Editing a minibinder against a thermonuclease family protein

The target was a thermonuclease family protein from Rhizobiaceae.

Target sequence: MPVPSVDRQATTAAIDRDAVRPPAPIPAAVQITMCGSGARINCVVDGDTIWLGGQNIRIADIDTPEIFSPQCAAERERGERAARRLQQLVNAGPIELRRGLRDEDRYGRKLRTLHRGGRSLGDILVAEGLARKWDGARRGWCA

Starting binder: QSLEEILSNPEAAIPFIERFLASSDEELGRMAREKAGPNAQDIAKDVFQRRAEEYRKNPRAAELMKRFIRELKDP

Here is the predicted structure of the unmutated complex.
Amino acid sequence: MPVPSVDRQATTAAIDRDAVRPPAPIPAAVQITMCGSGARINCVVDGDTIWLGGQNIRIADIDTPEIFSPQCAAERERGERAARRLQQLVNAGPIELRRGLRDEDRYGRKLRTLHRGGRSLGDILVAEGLARKWDGARRGWCA
Amino acid sequence: QSLEEILSNPEAAIPFIERFLASSDEELGRMAREKAGPNAQDIAKDVFQRRAEEYRKNPRAAELMKRFIRELKDP
Repeated sequence: MPVPSVDRQATTAAIDRDAVRPPAPIPAAVQITMCGSGARINCVVDGDTIWLGGQNIRIADIDTPEIFSPQCAAERERGERAARRLQQLVNAGPIELRRGLRDEDRYGRKLRTLHRGGRSLGDILVAEGLARKWDGARRGWCA
Repeated sequence: QSLEEILSNPEAAIPFIERFLASSDEELGRMAREKAGPNAQDIAKDVFQRRAEEYRKNPRAAELMKRFIRELKDP
């Protein structure tokens, strides 16, 4: 019987196989907000980074414009739109978190893609011009 | 000394960030994991906002912090 080392709710995470245990499509706190300065549990940081169930998730299939240290105003504006659009997409209904080959990035953030009805939310952001597919290299957002 | 403590002092942040940015990708990951774990970017953003006046007075540190935050975004 696997007994996690943290509190009751987080206790099953460390012992499960990689594909078996999505924590839940949408946590009990159904409204995902934009992250503020307080403790982060269920909130959007930017278009490719989100907190769900107290876990910091890097959305693995995309890159979005930087909001906090943009290289130009256009980058910040598009980054803000991407973040708000991600918030809308996540709040529109249940999502599935999928894991690729790696569980965590080099910083320990969970690497997940977000899906609904078999479609990646990242792909929606790309189709709307708010993200690019992540291919291992950052590309500029300024003309 | 924690990442938050280091970054709260712009003078201390400079050599730390310079070393961080000069490291290979694997070494970068080790440094980040040893200092801040998955919250490194959030900590950096929070400190940069809370210490905005101190960072404004130190343009070199402010520039390095912006680069640090951007680097931490990449998986």

All structures and binding changes here were computational predictions, not measurements.

Trial 1 was L72F, in the binder's fifth helix. The leucine lay against target Y107, and its backbone hydrogen-bonded to target R109. The edit was predicted to be harmful, so the starting design remained the incumbent. The variant could not be placed reliably on the target, though one possibility is that the ring was too bulky beside Y107.

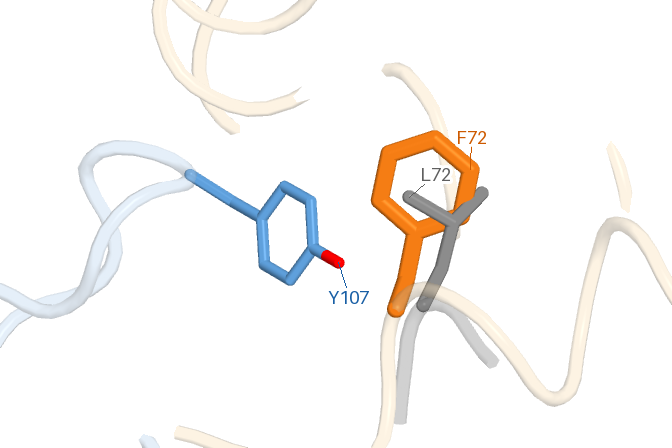
L72F beside target Y107, with the old side chain in gray, the new one in orange and the target in blue. Only one of the repeated predictions is pictured each time, with dashes for its possible hydrogen bonds; the text goes by what most predictions agree on, which may be fewer bonds.

Trial 2, K45I, replaced a fourth-helix lysine that rested on target F68. It was predicted to be very helpful, and the variant became the incumbent. Isoleucine met the same F68, and its branched hydrocarbon probably suited the aromatic surface better than a flexible, charged chain did.

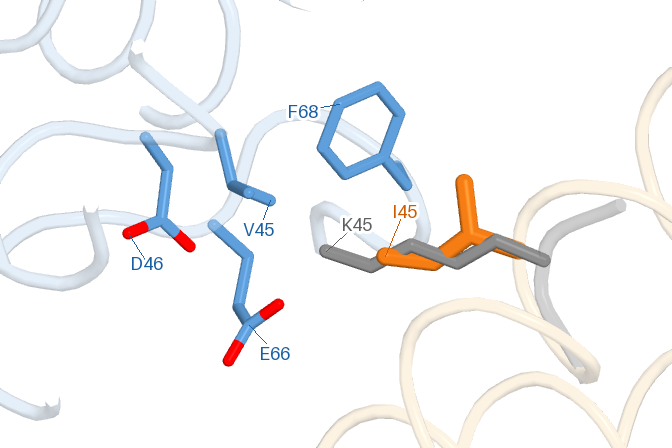
K45I with target V45, D46, E66 and F68.

Trial 3 made R56A further along that helix, where the arginine had no lasting contact with the target. The prediction was harmless, with about no change, and the edit was not kept. Alanine also stayed clear of the target, which likely explains the indifference.

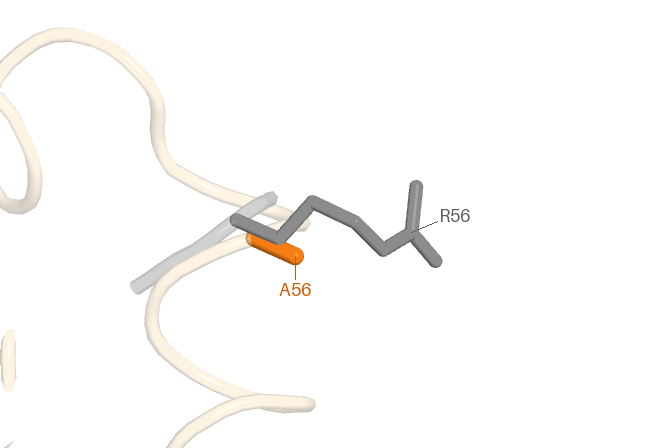
R56A, with no target residue near enough to draw.

In trial 4, D42Q changed a fourth-helix aspartate that sat against target R40 and W51, salt-bridging the first and hydrogen-bonding the second. This was predicted to be harmful. Glutamine still touched R40 but lost both bonds and the W51 contact. Binder D46 picked up a salt bridge to R40, apparently too little to replace a carboxylate that served both partners.

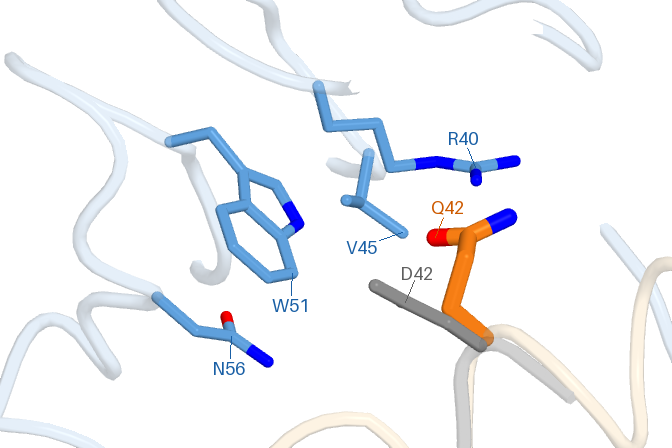
D42Q with target R40, V45, W51 and N56.

Trial 5 was A32K, at a third-helix alanine tucked against target Y107. It came out as very harmful in the prediction. Lysine lay against target R106 instead, and binder R33, Q41 and P75 lost their respective contacts with target Y107, R109 and D105. A long cation probably fitted poorly in this tight spot beside an arginine, shifting the binder.

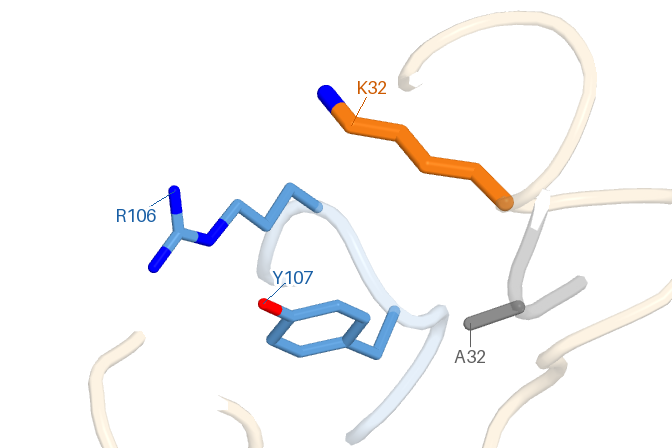
A32K with target R106 and Y107, the old binder overlaid on the new pose.

Trial 6, D25F, replaced the third-helix aspartate that formed a salt bridge with target R106. The predicted effect was harmful. Phenylalanine touched R106 but could not pair with its charge, and binder F20 came away from target Y107. Mere contact seemed a poor substitute for an acid here.

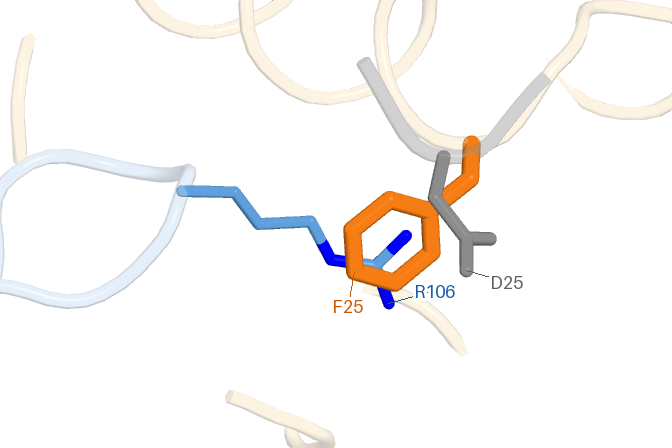
D25F beside target R106.

Trial 7 tested F48V, where the fourth-helix phenylalanine only grazed target F68. The edit was predicted to be harmful. Valine had no consistent target contact, although binder K73 gained a salt bridge to target E66. These contacts hardly explain the result, but the ring may have supported the binder's own packing.

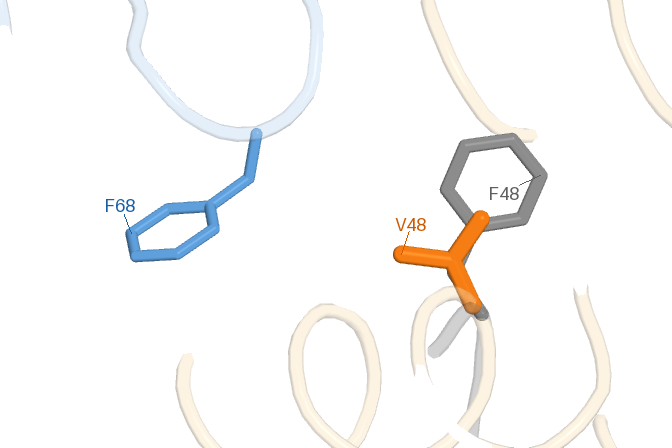
F48V with target F68.

Trial 8 was K73W, in the fifth helix. The lysine formed salt bridges with target D48 and D63, hydrogen-bonded to the backbone of target T64 and lay against E66. Its own backbone bonded to target R58 and R109, and its charge sat near that of R58. Tryptophan was predicted to be very harmful. No dependable pose emerged, plausibly because a large neutral ring could not satisfy this acidic pocket.

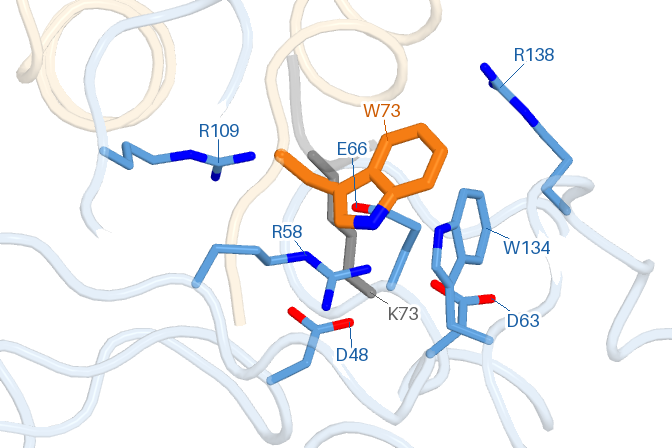
K73W overlaid on the earlier pose, with target residues including D48, R58, D63 and E66.

Trial 9, K73H, replaced the same lysine between target D48 and D63. The computed outcome was very harmful. Histidine kept the backbone bonds and hydrogen-bonded to target D48 and E66, but the salt bridges and the T64 bond disappeared, as did the bond from binder Q41 to target R109. A shorter, mostly neutral side chain apparently could not stand in for the positive charge.

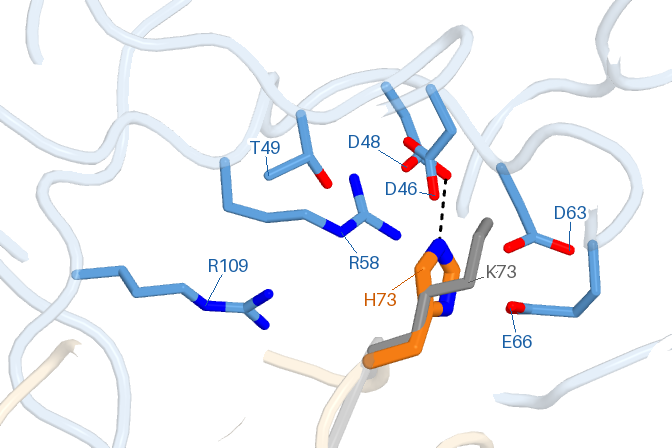
K73H with target residues including D48, D63, E66 and R109.

In trial 10, E71D shortened a fifth-helix glutamate that bridged target R106 and R138 while its backbone bonded to target Y107. It was predicted to be very harmful. Aspartate retained R138 and the backbone bond but lost R106. Binder Q41 and P75 also parted from target R109 and D105. The shorter acid probably could not span both arginines.

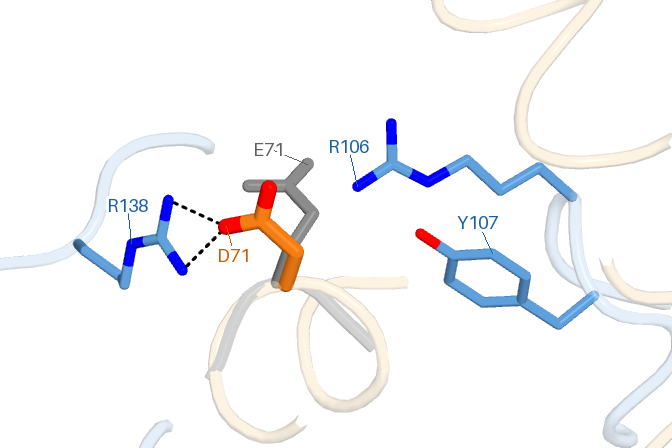
E71D with target R106, Y107 and R138.

Trial 11, E71A, took the acid away from between target R106 and R138. This was harmful in the prediction, with only the backbone bond to target Y107 surviving. Both results suggested that glutamate's reach and charge mattered. The salt bridges alone do not explain why alanine cost less than aspartate, though it spared the contacts that aspartate lost elsewhere.

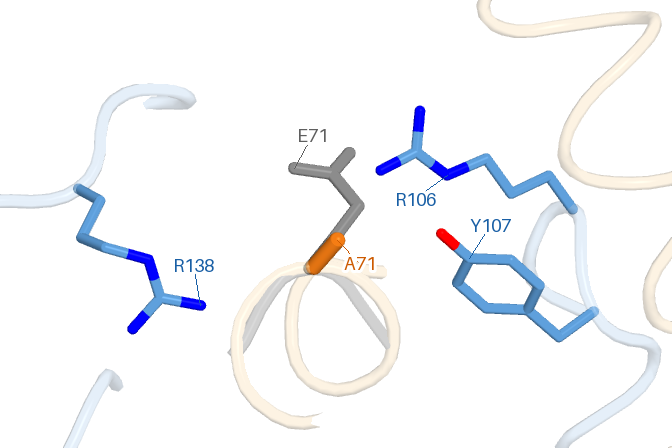
E71A with target R106, Y107 and R138.

Trial 12 made K73E, reversing the charge of the lysine paired with target D48 and D63. The reversal was predicted to be very harmful. The binder had no reliable placement, and repulsion between the new carboxylate and the target's acids was the likely cause.

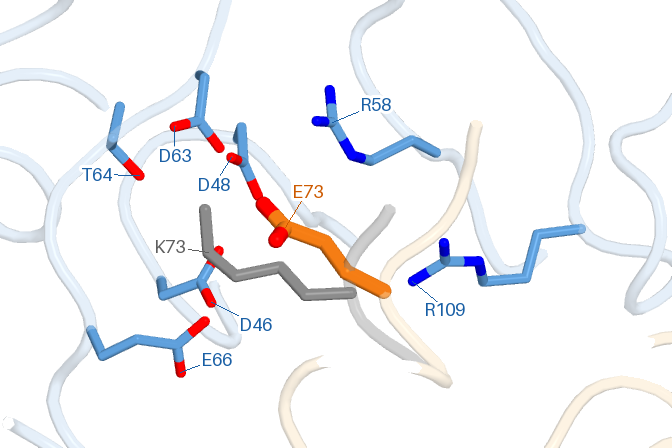
K73E overlaid on the earlier pose, with target residues including D48, D63, T64 and E66.

Trial 13 applied L72F to the incumbent carrying K45I, whose leucine still touched target Y107 and bonded through its backbone to target R109. Here it was predicted to be very harmful. Again there was no trustworthy pose to inspect, but the results in both backgrounds suggested that the site preferred leucine's shape.

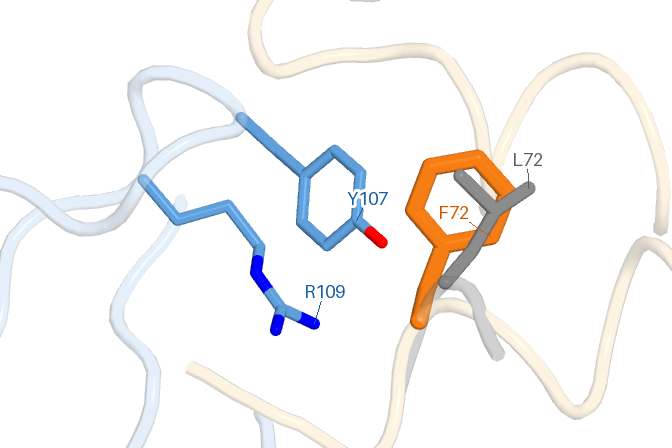
L72F with target Y107 and R109.

Trial 14 was D74G, in the binder's tail. The aspartate lay against target W134 and salt-bridged target R138, despite sitting near the like charge of target D63. The prediction was very harmful, and no pose could be assigned with confidence. Losing the side-chain contacts and loosening the backbone next to binder K73 probably outweighed any relief from repulsion.

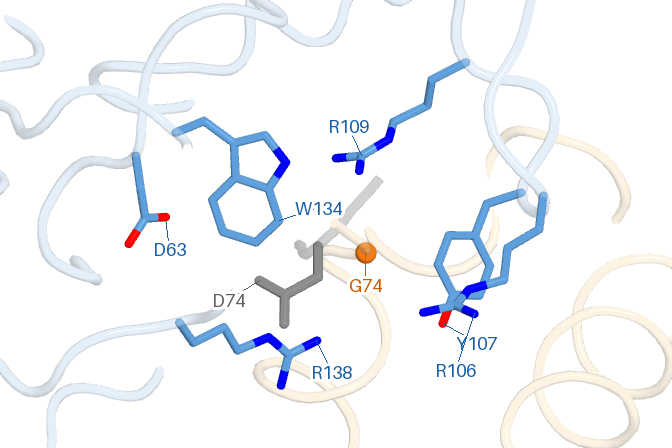
D74G with target residues including D63, W134 and R138.

Trial 15, Q41E, put a charge on the fourth-helix glutamine that hydrogen-bonded to target R109. It was predicted to be very harmful. Glutamate did form a salt bridge with R109, but it also sat close to target D46. Repulsion from that acid may have cost more than the new pair returned.

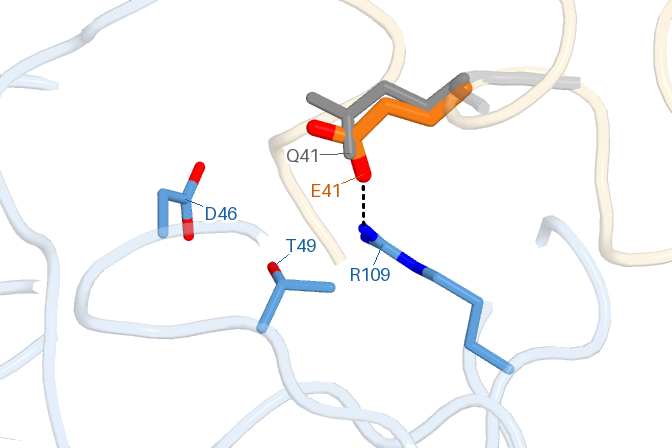
Q41E with target D46, T49 and R109.

Trial 16 introduced G29S at a third-helix glycine that brushed target R106 and Y107. The modelled effect was harmful. Serine kept only the faint R106 contact, and binder Q41 lost its bond to target R109. Even a small side chain may have hindered the helix's close approach.

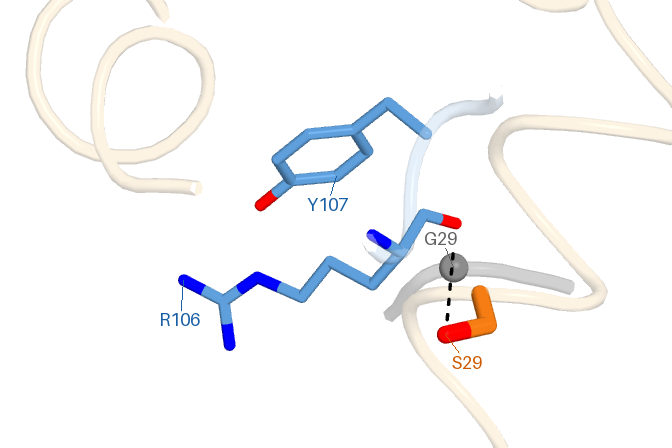
G29S with target R106 and Y107.

Trial 17, L28A, trimmed the neighboring leucine, which also had only glancing contact with target R106 and Y107. The edit was predicted to be helpful and joined K45I in the incumbent. Alanine just grazed Y107, while binder D25 now rested against R106 as well as salt-bridging it. Removing bulk may have let that pair settle closer.

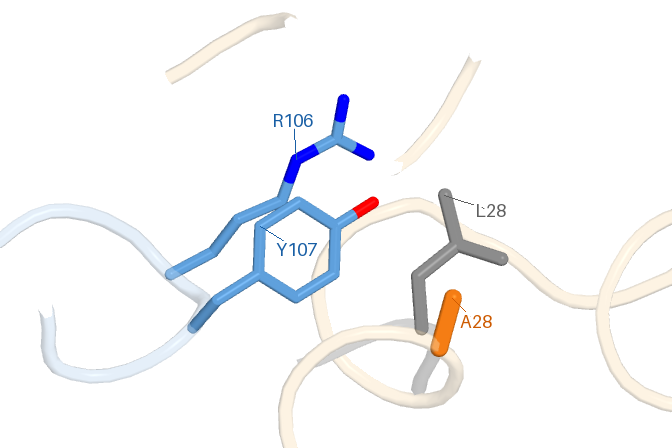
L28A with target R106 and Y107.

Trial 18 was A32N, at the alanine resting on target Y107. It was predicted to be very harmful. Asparagine still touched Y107, and binder P38 gained contact with target R109, but binder Q41 lost its hydrogen bond to that arginine. As with lysine, a larger polar side chain probably disturbed how the binder sat.

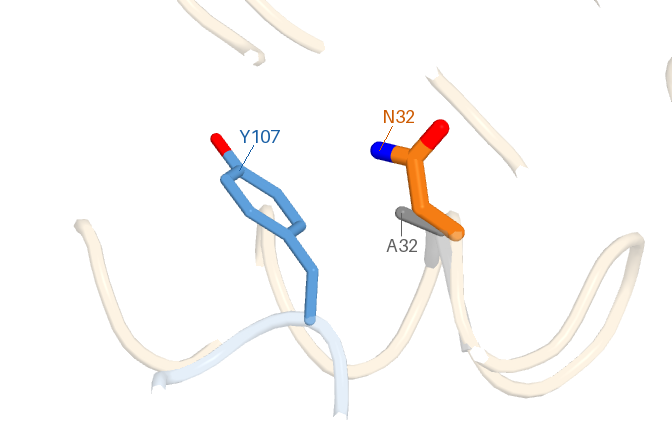
A32N beside target Y107.

The best design overall was L28A+K45I, which had a confidently modelled interface and was predicted to bind far better than the start.

Final binder: QSLEEILSNPEAAIPFIERFLASSDEEAGRMAREKAGPNAQDIAIDVFQRRAEEYRKNPRAAELMKRFIRELKDP

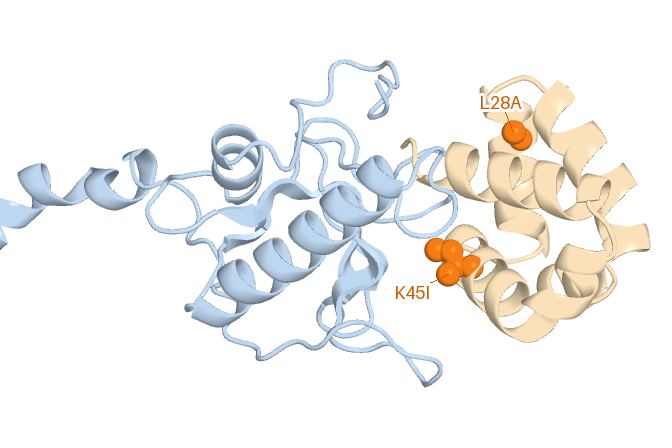
The final complex, with the target in pale blue, the binder in pale orange and the side chains of L28A+K45I as orange spheres.

For this target, the predictions favored a binder anchored through its C-terminal stretch. That meant lysine at 73 for the acidic pocket of target D48 and D63, glutamate at 71 to reach target R106 and R138, leucine at 72 against target Y107, and aspartate at 74 beside target W134 and R138. Elsewhere they favored aspartates at binder positions 25 and 42 for target R106 and R40, neutral glutamine at 41, and hydrophobic isoleucine at 45 and phenylalanine at 48 near target F68.

They also favored small residues where the third helix passed target R106 and Y107, namely binder A28, G29 and A32. The changes to avoid were added bulk on that face, an aromatic ring at 72, loss of the positive charge at 73, shortened or neutralized interface acids, and a new acid at 41 beside target D46.